Mutating a minibinder against the hydrogenase chaperone HybE

The target is the [NiFe]-hydrogenase assembly chaperone HybE from a Rhodocyclales bacterium.

Target sequence: MAVRIFAQDPSPQVEQAFRRIEAERMAGLPFCNAALRVEAVGFSLHDDQWLGALVTPWTLNLLLLPARAETWIGAPEGRRLMIAYPAGEFAFLGGEEEEIGEYLACPLFAAMAQFDDQQTARLTAHASLIALLQGSAVPAHDPGKVESPSRRRLFVPGS

Starting minibinder sequence: MDFREELLEILKELLRQMMKLWNDFFENDDNDEEDWEEFYKYRQKIEKELLEVIKMFIKEEESEQ

Modelled complex:
């Protein structure tokens, strides 16, 4: 497991990694939205880590990548790390790709079929980053809770 | 309150709801296939609402041009 430290905006490397994933594993799948392309959005430094968003034809994620080794806290594969932002606590999952090393991902959209164009997806990514970093005065509504104790299934899109 | 600011506050609330759903679901390791199906159903509902807010935000930006 390699941790890569980025002294500069990691967007080019993030895009390279996910364009490879698209070409090798995702192209032609029915849930991939052909109107969209891989695009890194809004990467900037927050608490000595790179925070940005990643638009792909199959998901929209927030990503964290290392800016300093001393402050990087990774998550083992399949494990989550809760990270506090002004908007609340967000669960990030550990990942690793050859071009970028270890990273953390927080899924915002698990499916992209409803996006008509890249501009809408990009604006969604930008607005989500703004909302994450600016707090809210309105108490959270409970969307409902799934309660079932008995069995577990992990779905991990190819890594 | 500005309409744009109102849309942003709704977006923040929906993001918080999505993360609470995600967080509450994964507190329990014993989720079965029906639990996953229900989780994705609720998540899809929140995602749809998020996109509707984003579309309103885009319309508001265009009307100011």
């Amino acid at each position: 497991m390699a941790v890569r430290i980025f002294a500069q905006d990691p967007s080019p490397q993030v895009e390279q990694a996910f364009r490879r994933i698209e070409a090798e594993r995702m192209a032609g799948l029915p849930f991939c939205n052909a109107a969209l392309r891989v695009e890194a959005v809004g990467f900037s430094l927050h608490d000595d880590q790179w925070l940005g968003a990643l638009v792909t034809p199959w998901t929209l994620n927030l990503l964290l990548l290392p800016a300093r080794a001393e402050t990087w806290i990774g998550a083992p594969e399949g494990r989550r790390l809760m990270i506090a932002y002004p908007a609340g606590e967000f669960a990030f999952l550990g990942g690793e790709e050859e071009e970028i090393g270890e990273y953390l991902a927080c899924p915002l959209f698990a499916a992209m079929a409803q996006f008509d164009d890249q501009q809408t997806a990009r604006l969604t990514a930008h607005a989500s980053l703004i909302a994450l970093l600016q707090g809210s005065a309105v108490p959270a509504h409970d969307p409902g809770k799934v309660e079932s104790p008995s069995r577990r299934r992990l779905f991990v899109p190819g890594s | 309150m500005d309409f744009r600011e109102e849309l942003l506050e709704i977006l923040k609330e929906l993001l918080r709801q999505m993360m609470k759903l995600w967080n509450d679901f994964f507190e329990n390791d014993d989720n079965d296939e029906e639990d996953w199906e229900e989780f994705y159903k609720y998540r899809q509902k929140i995602e749809k609402e998020l996109l509707e807010v984003i579309k309103m935000f885009i319309k508001e930006e265009e009307s100011e041009q």

All structures and outcomes here come from computation, not from experiment.

1. The F26W variant is predicted to bind about as well as the starting design. Phe26, in the binder's first helix, rests against the target's Arg80, and the larger tryptophan ring also reaches the target's Leu93. However, the binder resettles, and its Leu8, Met18 and Trp22 each lose a contact, which may cancel the gain. The starting sequence remains the working design.

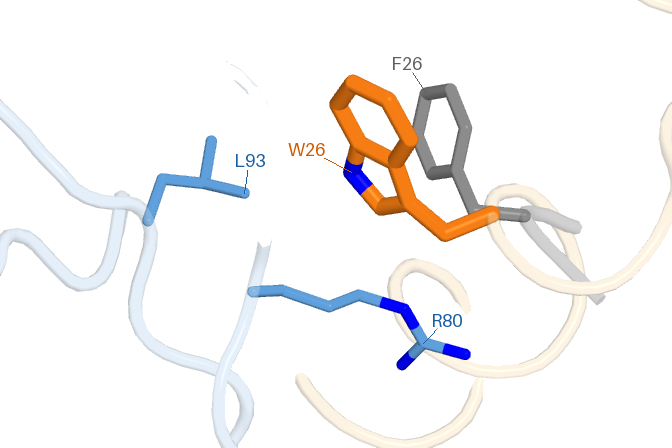
F26W beside the target's Arg80 and Leu93, with the old binder laid onto the new pose, the old side chain gray, the new one orange and target residues blue. Here and below, any dashes link polar atoms that lie close in one sampled model; the description keeps to bonds found in a majority of the models.

2. Predicted binding by the E13R variant resembles that of the working design. Neither glutamate nor arginine at this first-helix position keeps in touch with the target, so the reversed charge has no evident partner. A change in pose trades the contact between the binder's Leu15 and the target's Ser128 for one with the target's Phe90. The mutation is not kept.

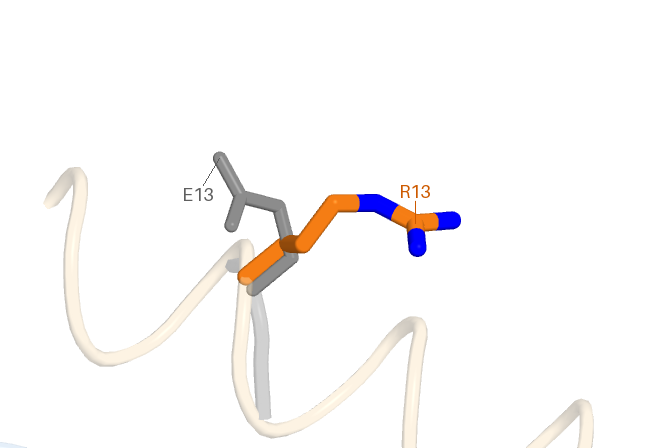
E13R, with the old binder laid onto the new pose and no target residue near enough to draw.

3. Benchmarked against the working design, the D24F variant ranks about equally for predicted binding. Like the aspartate it replaces in the first helix, the phenylalanine makes no lasting contact with the target, while small gains and losses appear elsewhere. A hydrophobic ring generally helps only when it has a surface to cover. Asp24 stays.

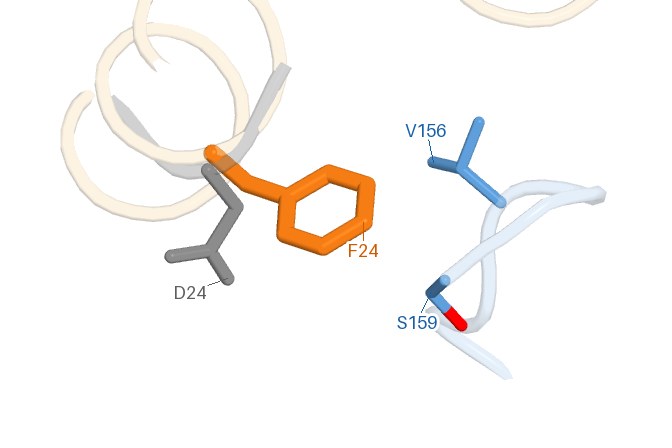
D24F near the target's Val156 and Ser159, with the old binder laid onto the new pose.

4. The L11K + R16V + M19V variant is classed as strongly affinity-reducing in the prediction, and the model cannot place it on the target with confidence. In the working design, Leu11 lies against the target's Ala127 and Ala131, Arg16 hydrogen-bonds to the backbone of the target's Ala87, and Met19 covers the target's Phe90 and Cys106. These first-helix mutations put a charge at a nonpolar contact, remove a side-chain hydrogen-bond donor and shorten a hydrophobic side chain. Any of them could be responsible, and all are discarded.

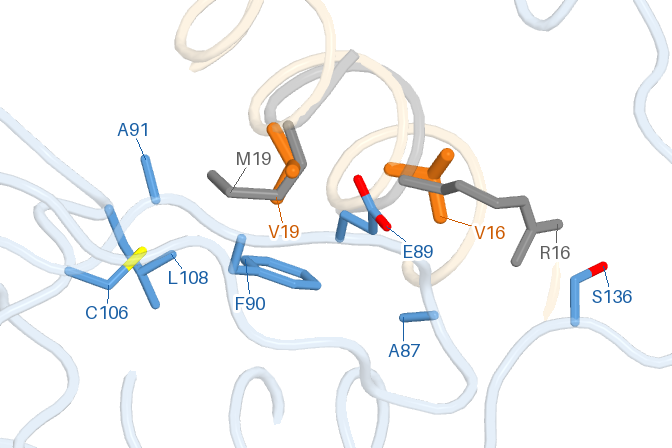
M19V and R16V, with target residues including Ala87, Phe90 and Cys106.

5. The F26W + E27D + L50M variant probably binds the target better, according to the model. Trp26 again spans the target's Arg80 and Leu93. Glu27 only grazes that arginine, whereas the shorter Asp27 forms a salt bridge with it. In the second helix, Met50 takes over leucine's contact with the target's Phe109. The binder also resettles, and among several contact changes its Lys12 gains a hydrogen bond to the backbone of the target's Gln134. Since F26W alone makes little difference, the salt bridge is an attractive explanation, but no variant isolates it. All three mutations enter the working design.

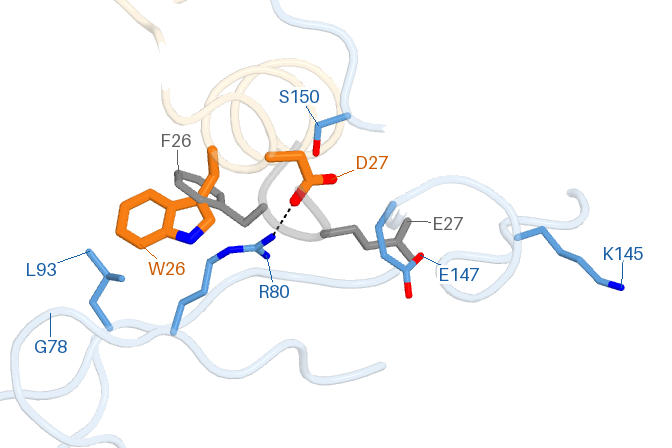
F26W and E27D, with target residues including Arg80 and Leu93.

6. Modelled binding by the L8M + Y42K + M50A variant is close to that of the working design. Met8, in the first helix, keeps leucine's contacts with the target's Ile130 and Ala131 and adds Ala127. Position 42, in the second helix, stays clear of the target as either tyrosine or lysine, while Ala50 all but loses hold of the target's Phe109. A gain at position 8 may offset a loss at 50, or neither may matter much. None of the three is kept.

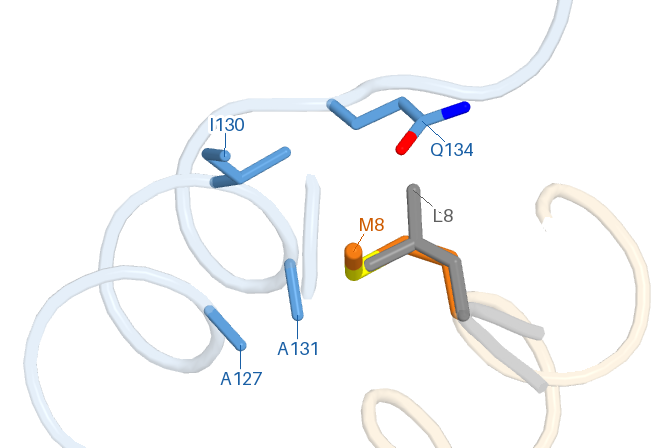
L8M with the target's Ala127, Ile130, Ala131 and Gln134.

7. Set against the working design, the L8F variant ranks about level for computed binding. The phenylalanine ring keeps the target's Ile130 and picks up Ala127 but lets go of Ala131, and the binder's Lys12 loses its hydrogen bond to the backbone of the target's Gln134. The ring seems to exchange one contact for another on this target helix without covering more of it. Leu8 stays.

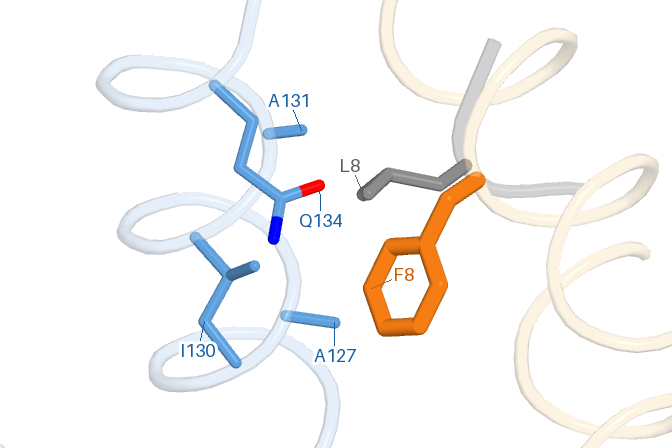
L8F with the target's Ala127, Ile130, Ala131 and Gln134.

8. The E47S variant falls in the strongly affinity-reducing class of predictions, with no dependable bound arrangement. Glu47, in the binder's second helix, lies along the target's Phe109 and hydrogen-bonds to the backbone of the neighboring Ala110. Serine can also form hydrogen bonds, but it is probably too short to reach this loop or to cover the ring. Glu47 is retained.

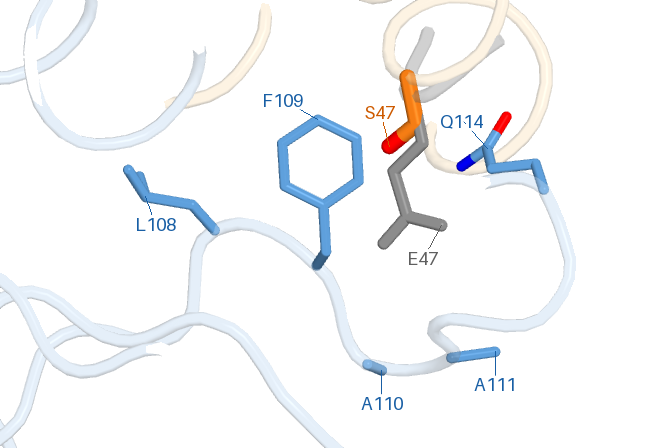
E47S, with target residues including Phe109 and Ala110.

9. The E47R variant is expected to bind the target far worse, and it too lacks a convincing pose. Arginine has ample reach, but it is positively charged and donates hydrogen bonds where glutamate accepts them. Taken with the serine result, this suggests that the target's backbone at Ala110 calls for an acceptor held at the right distance. The working design is unchanged.

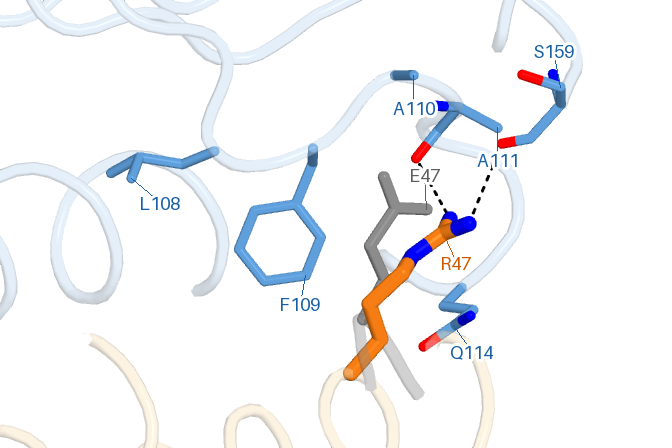
E47R, with target residues including Phe109, Ala110 and Gln114.

10. Predicted binding by the L15V + E38V + E47S variant trails far behind that of the working design, and its position on the target is uncertain. Leu15, in the first helix, touches the target's Phe90 and Ala131, which a shorter valine might struggle to reach. Glu38, in the second helix, has no regular partner to lose. Because E47S causes a large drop by itself, this result says little about either valine. All three are dropped.

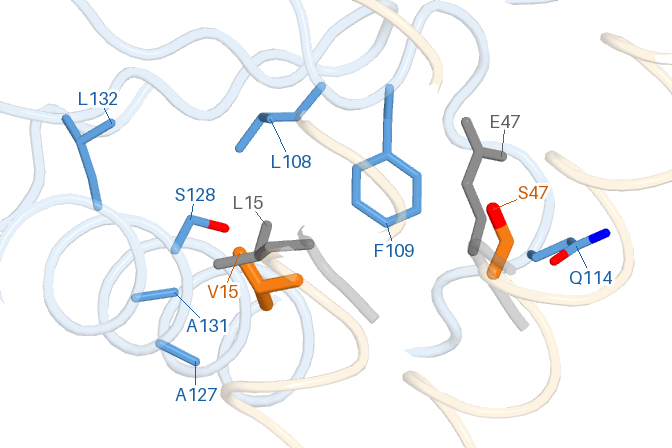
L15V and E47S, with target residues including Phe109, Ser128 and Ala131.

11. Compared with the working design, the R16K variant ranks about the same for expected binding. Arg16 hydrogen-bonds to the backbone of the target's Ala87 and touches the target's Val138, whereas lysine simply leans against Ala87. The binder's Lys12 also swaps the target's Ala131 for Ala87. The lost hydrogen bond appears dispensable, at least when a long, positively charged side chain remains. Arg16 stays.

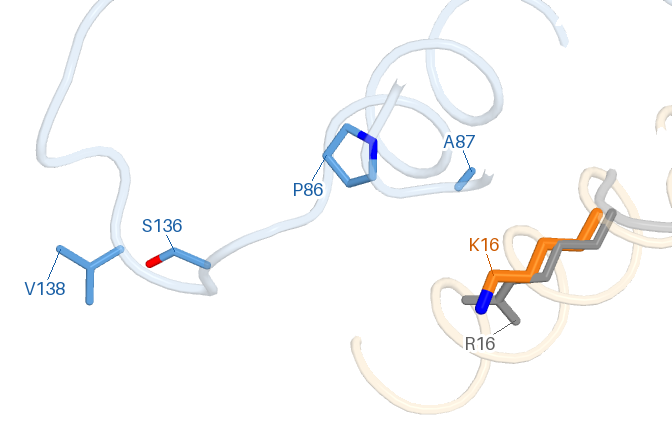
R16K with the target's Pro86, Ala87, Ser136 and Val138.

12. The L15M variant is classed as strongly affinity-enhancing by the calculation. Leucine touches the target's Phe90 and Ala131. Methionine keeps Phe90 and exchanges Ala131 for Ser128 and Leu132, while the binder's Lys12 gains a contact with the target's Ala87. Longer, unbranched and flexible, methionine plausibly fits further into the mostly nonpolar space between the target's strand and helix. L15M joins the working design.

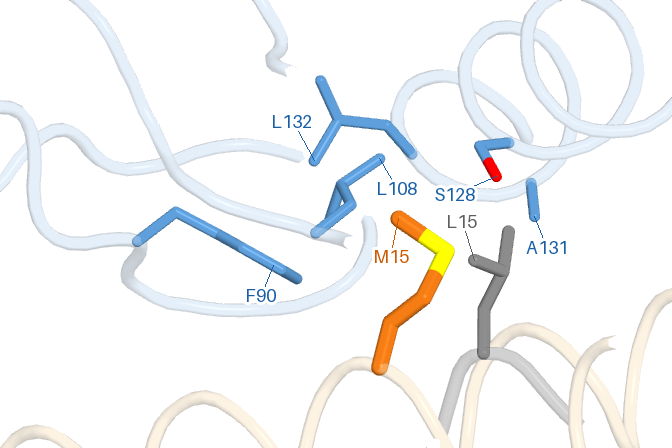
L15M, with target residues including Phe90, Ser128 and Leu132.

13. The M15Q variant is predicted to bind the target much worse, and no reliable complex emerges. Glutamine is close to methionine in length and is also unbranched, but it ends in a polar amide. Burying that group between the target's Phe90 and Leu132 would likely strip away its water without supplying enough hydrogen bonds in return. The site seems to need hydrophobic character as well as reach, and Met15 is retained.

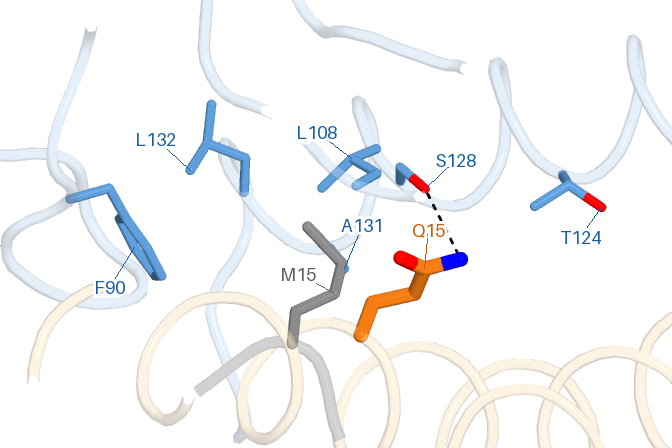
M15Q, with target residues including Phe90, Ser128 and Leu132.

14. Computed binding by the L8W variant surpasses that of the working design. In the working design's current pose, Leu8 touches only the target's Ile130, whereas tryptophan spreads across Ala127, Ile130, Ala131 and Gln134. As the binder adjusts, its Lys12 trades a hydrogen bond to the backbone of the target's Gln134 for one to the side chain. Its Met19 also gains the target's Ala91, and its Ile58 loses the target's Thr120. The broad indole may succeed by covering more of this helix than methionine or phenylalanine does, though those were tried in an earlier design. L8W is carried forward.

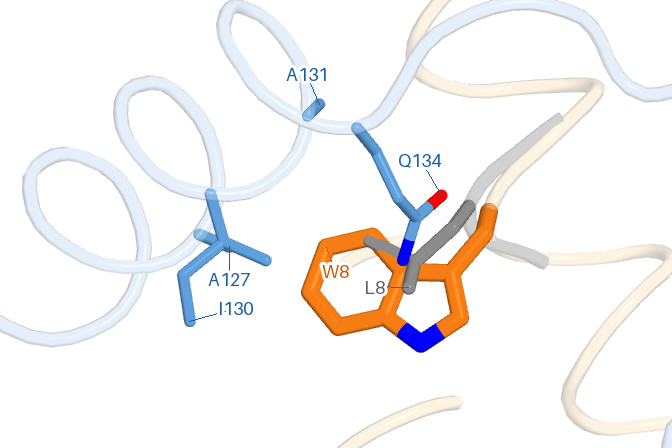
L8W with the target's Ala127, Ile130, Ala131 and Gln134, with the old binder laid onto the new pose.

15. Benchmarked against the working design, the D24H variant ranks about equally for modelled binding. The pose moves, but histidine finds no consistent partner on the target, just as aspartate and phenylalanine find none. Position 24 appears to lie outside the binding surface, so its chemistry matters little. The mutation is left out.

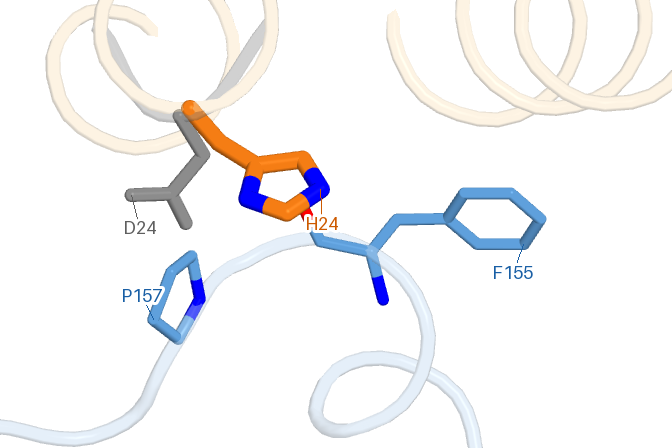
D24H near the target's Phe155 and Pro157, with the old binder laid onto the new pose.

16. The L11F variant is classed as strongly affinity-reducing in the model. Phenylalanine keeps leucine's contacts with the target's Ala127 and Ala131 and adds Ser128, but the binder is displaced. Its Arg43 gains hydrogen bonds to the backbone of the target's Pro107 and Leu108, while its Lys12 loses the target's Ala87 and Gln134, and its Met19 loses the target's Ala91. The contacts alone do not explain so large a drop. The ring may be too bulky for this close approach between helices. Leu11 stays.

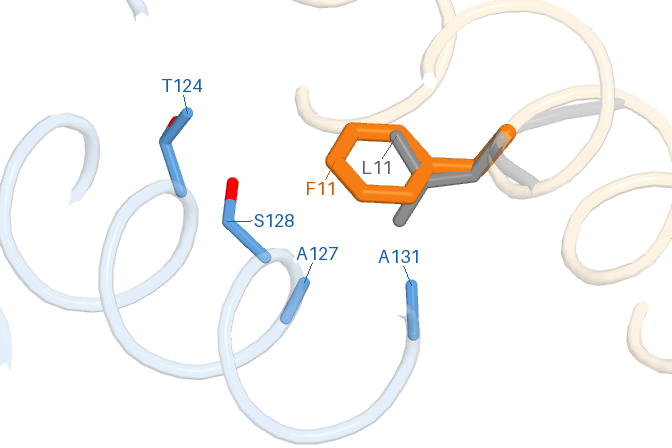
L11F with the target's Thr124, Ala127, Ser128 and Ala131, with the old binder laid onto the new pose.

17. The I54V variant probably binds the target about equally well, by this prediction. Valine, one carbon smaller, preserves both contacts that isoleucine makes from the second helix, with the target's Leu123 and Thr124. The extra carbon seems to contribute little, but removing it brings no benefit, so Ile54 is kept.

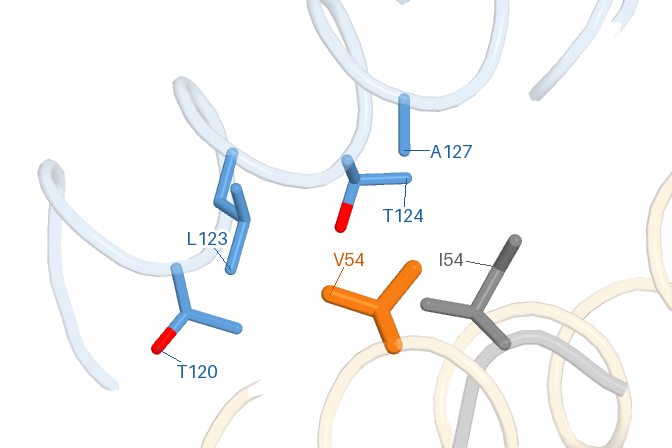
I54V with the target's Thr120, Leu123, Thr124 and Ala127.

The best design overall is variant 14, which carries L8W + L15M + F26W + E27D + L50M. It has a confidently modelled interface and is predicted to bind far better than the starting design.

Final minibinder sequence: MDFREELWEILKELMRQMMKLWNDFWDNDDNDEEDWEEFYKYRQKIEKEMLEVIKMFIKEEESEQ

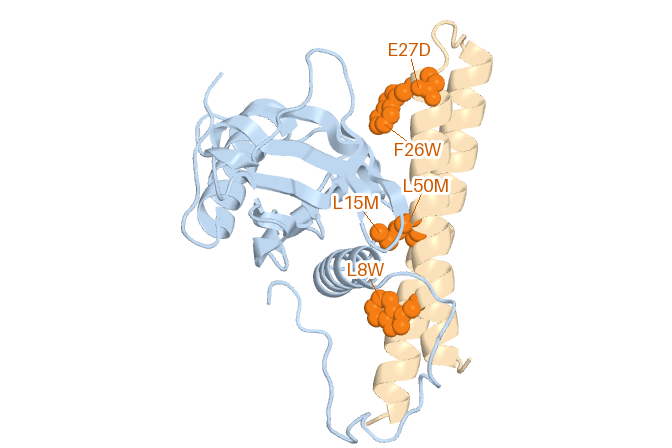
The whole final complex, with the target pale blue, the binder pale orange and the side chains that differ from the start as orange spheres.

On the binder's first helix, the predictions favor hydrophobic side chains matched to the available space: tryptophan at 8 to cover the target's helix from Ala127 to Gln134, leucine at 11 against the target's Ala127 and Ala131, and methionine at 15 between the target's Phe90 and Leu132. The binder's Met19 and Trp22 extend this surface to the target's Cys106 and Pro107, though neither is tested alone. Further along, Trp26 and Asp27 engage the target's Arg80, with support only as part of a combination that includes Met50.

On the second helix, the predictions strongly favor keeping Glu47, which covers the target's Phe109 and hydrogen-bonds to the backbone of Ala110. Hydrophobic residues at binder positions 50, 51, 54 and 58 complete the interface, and 54 accepts either isoleucine or valine. The changes to avoid are serine or arginine at 47, a polar amide at 15, and phenylalanine or possibly a charge at 11. The mutations tried at 13 and 24, which do not engage the target, offer no predicted gain.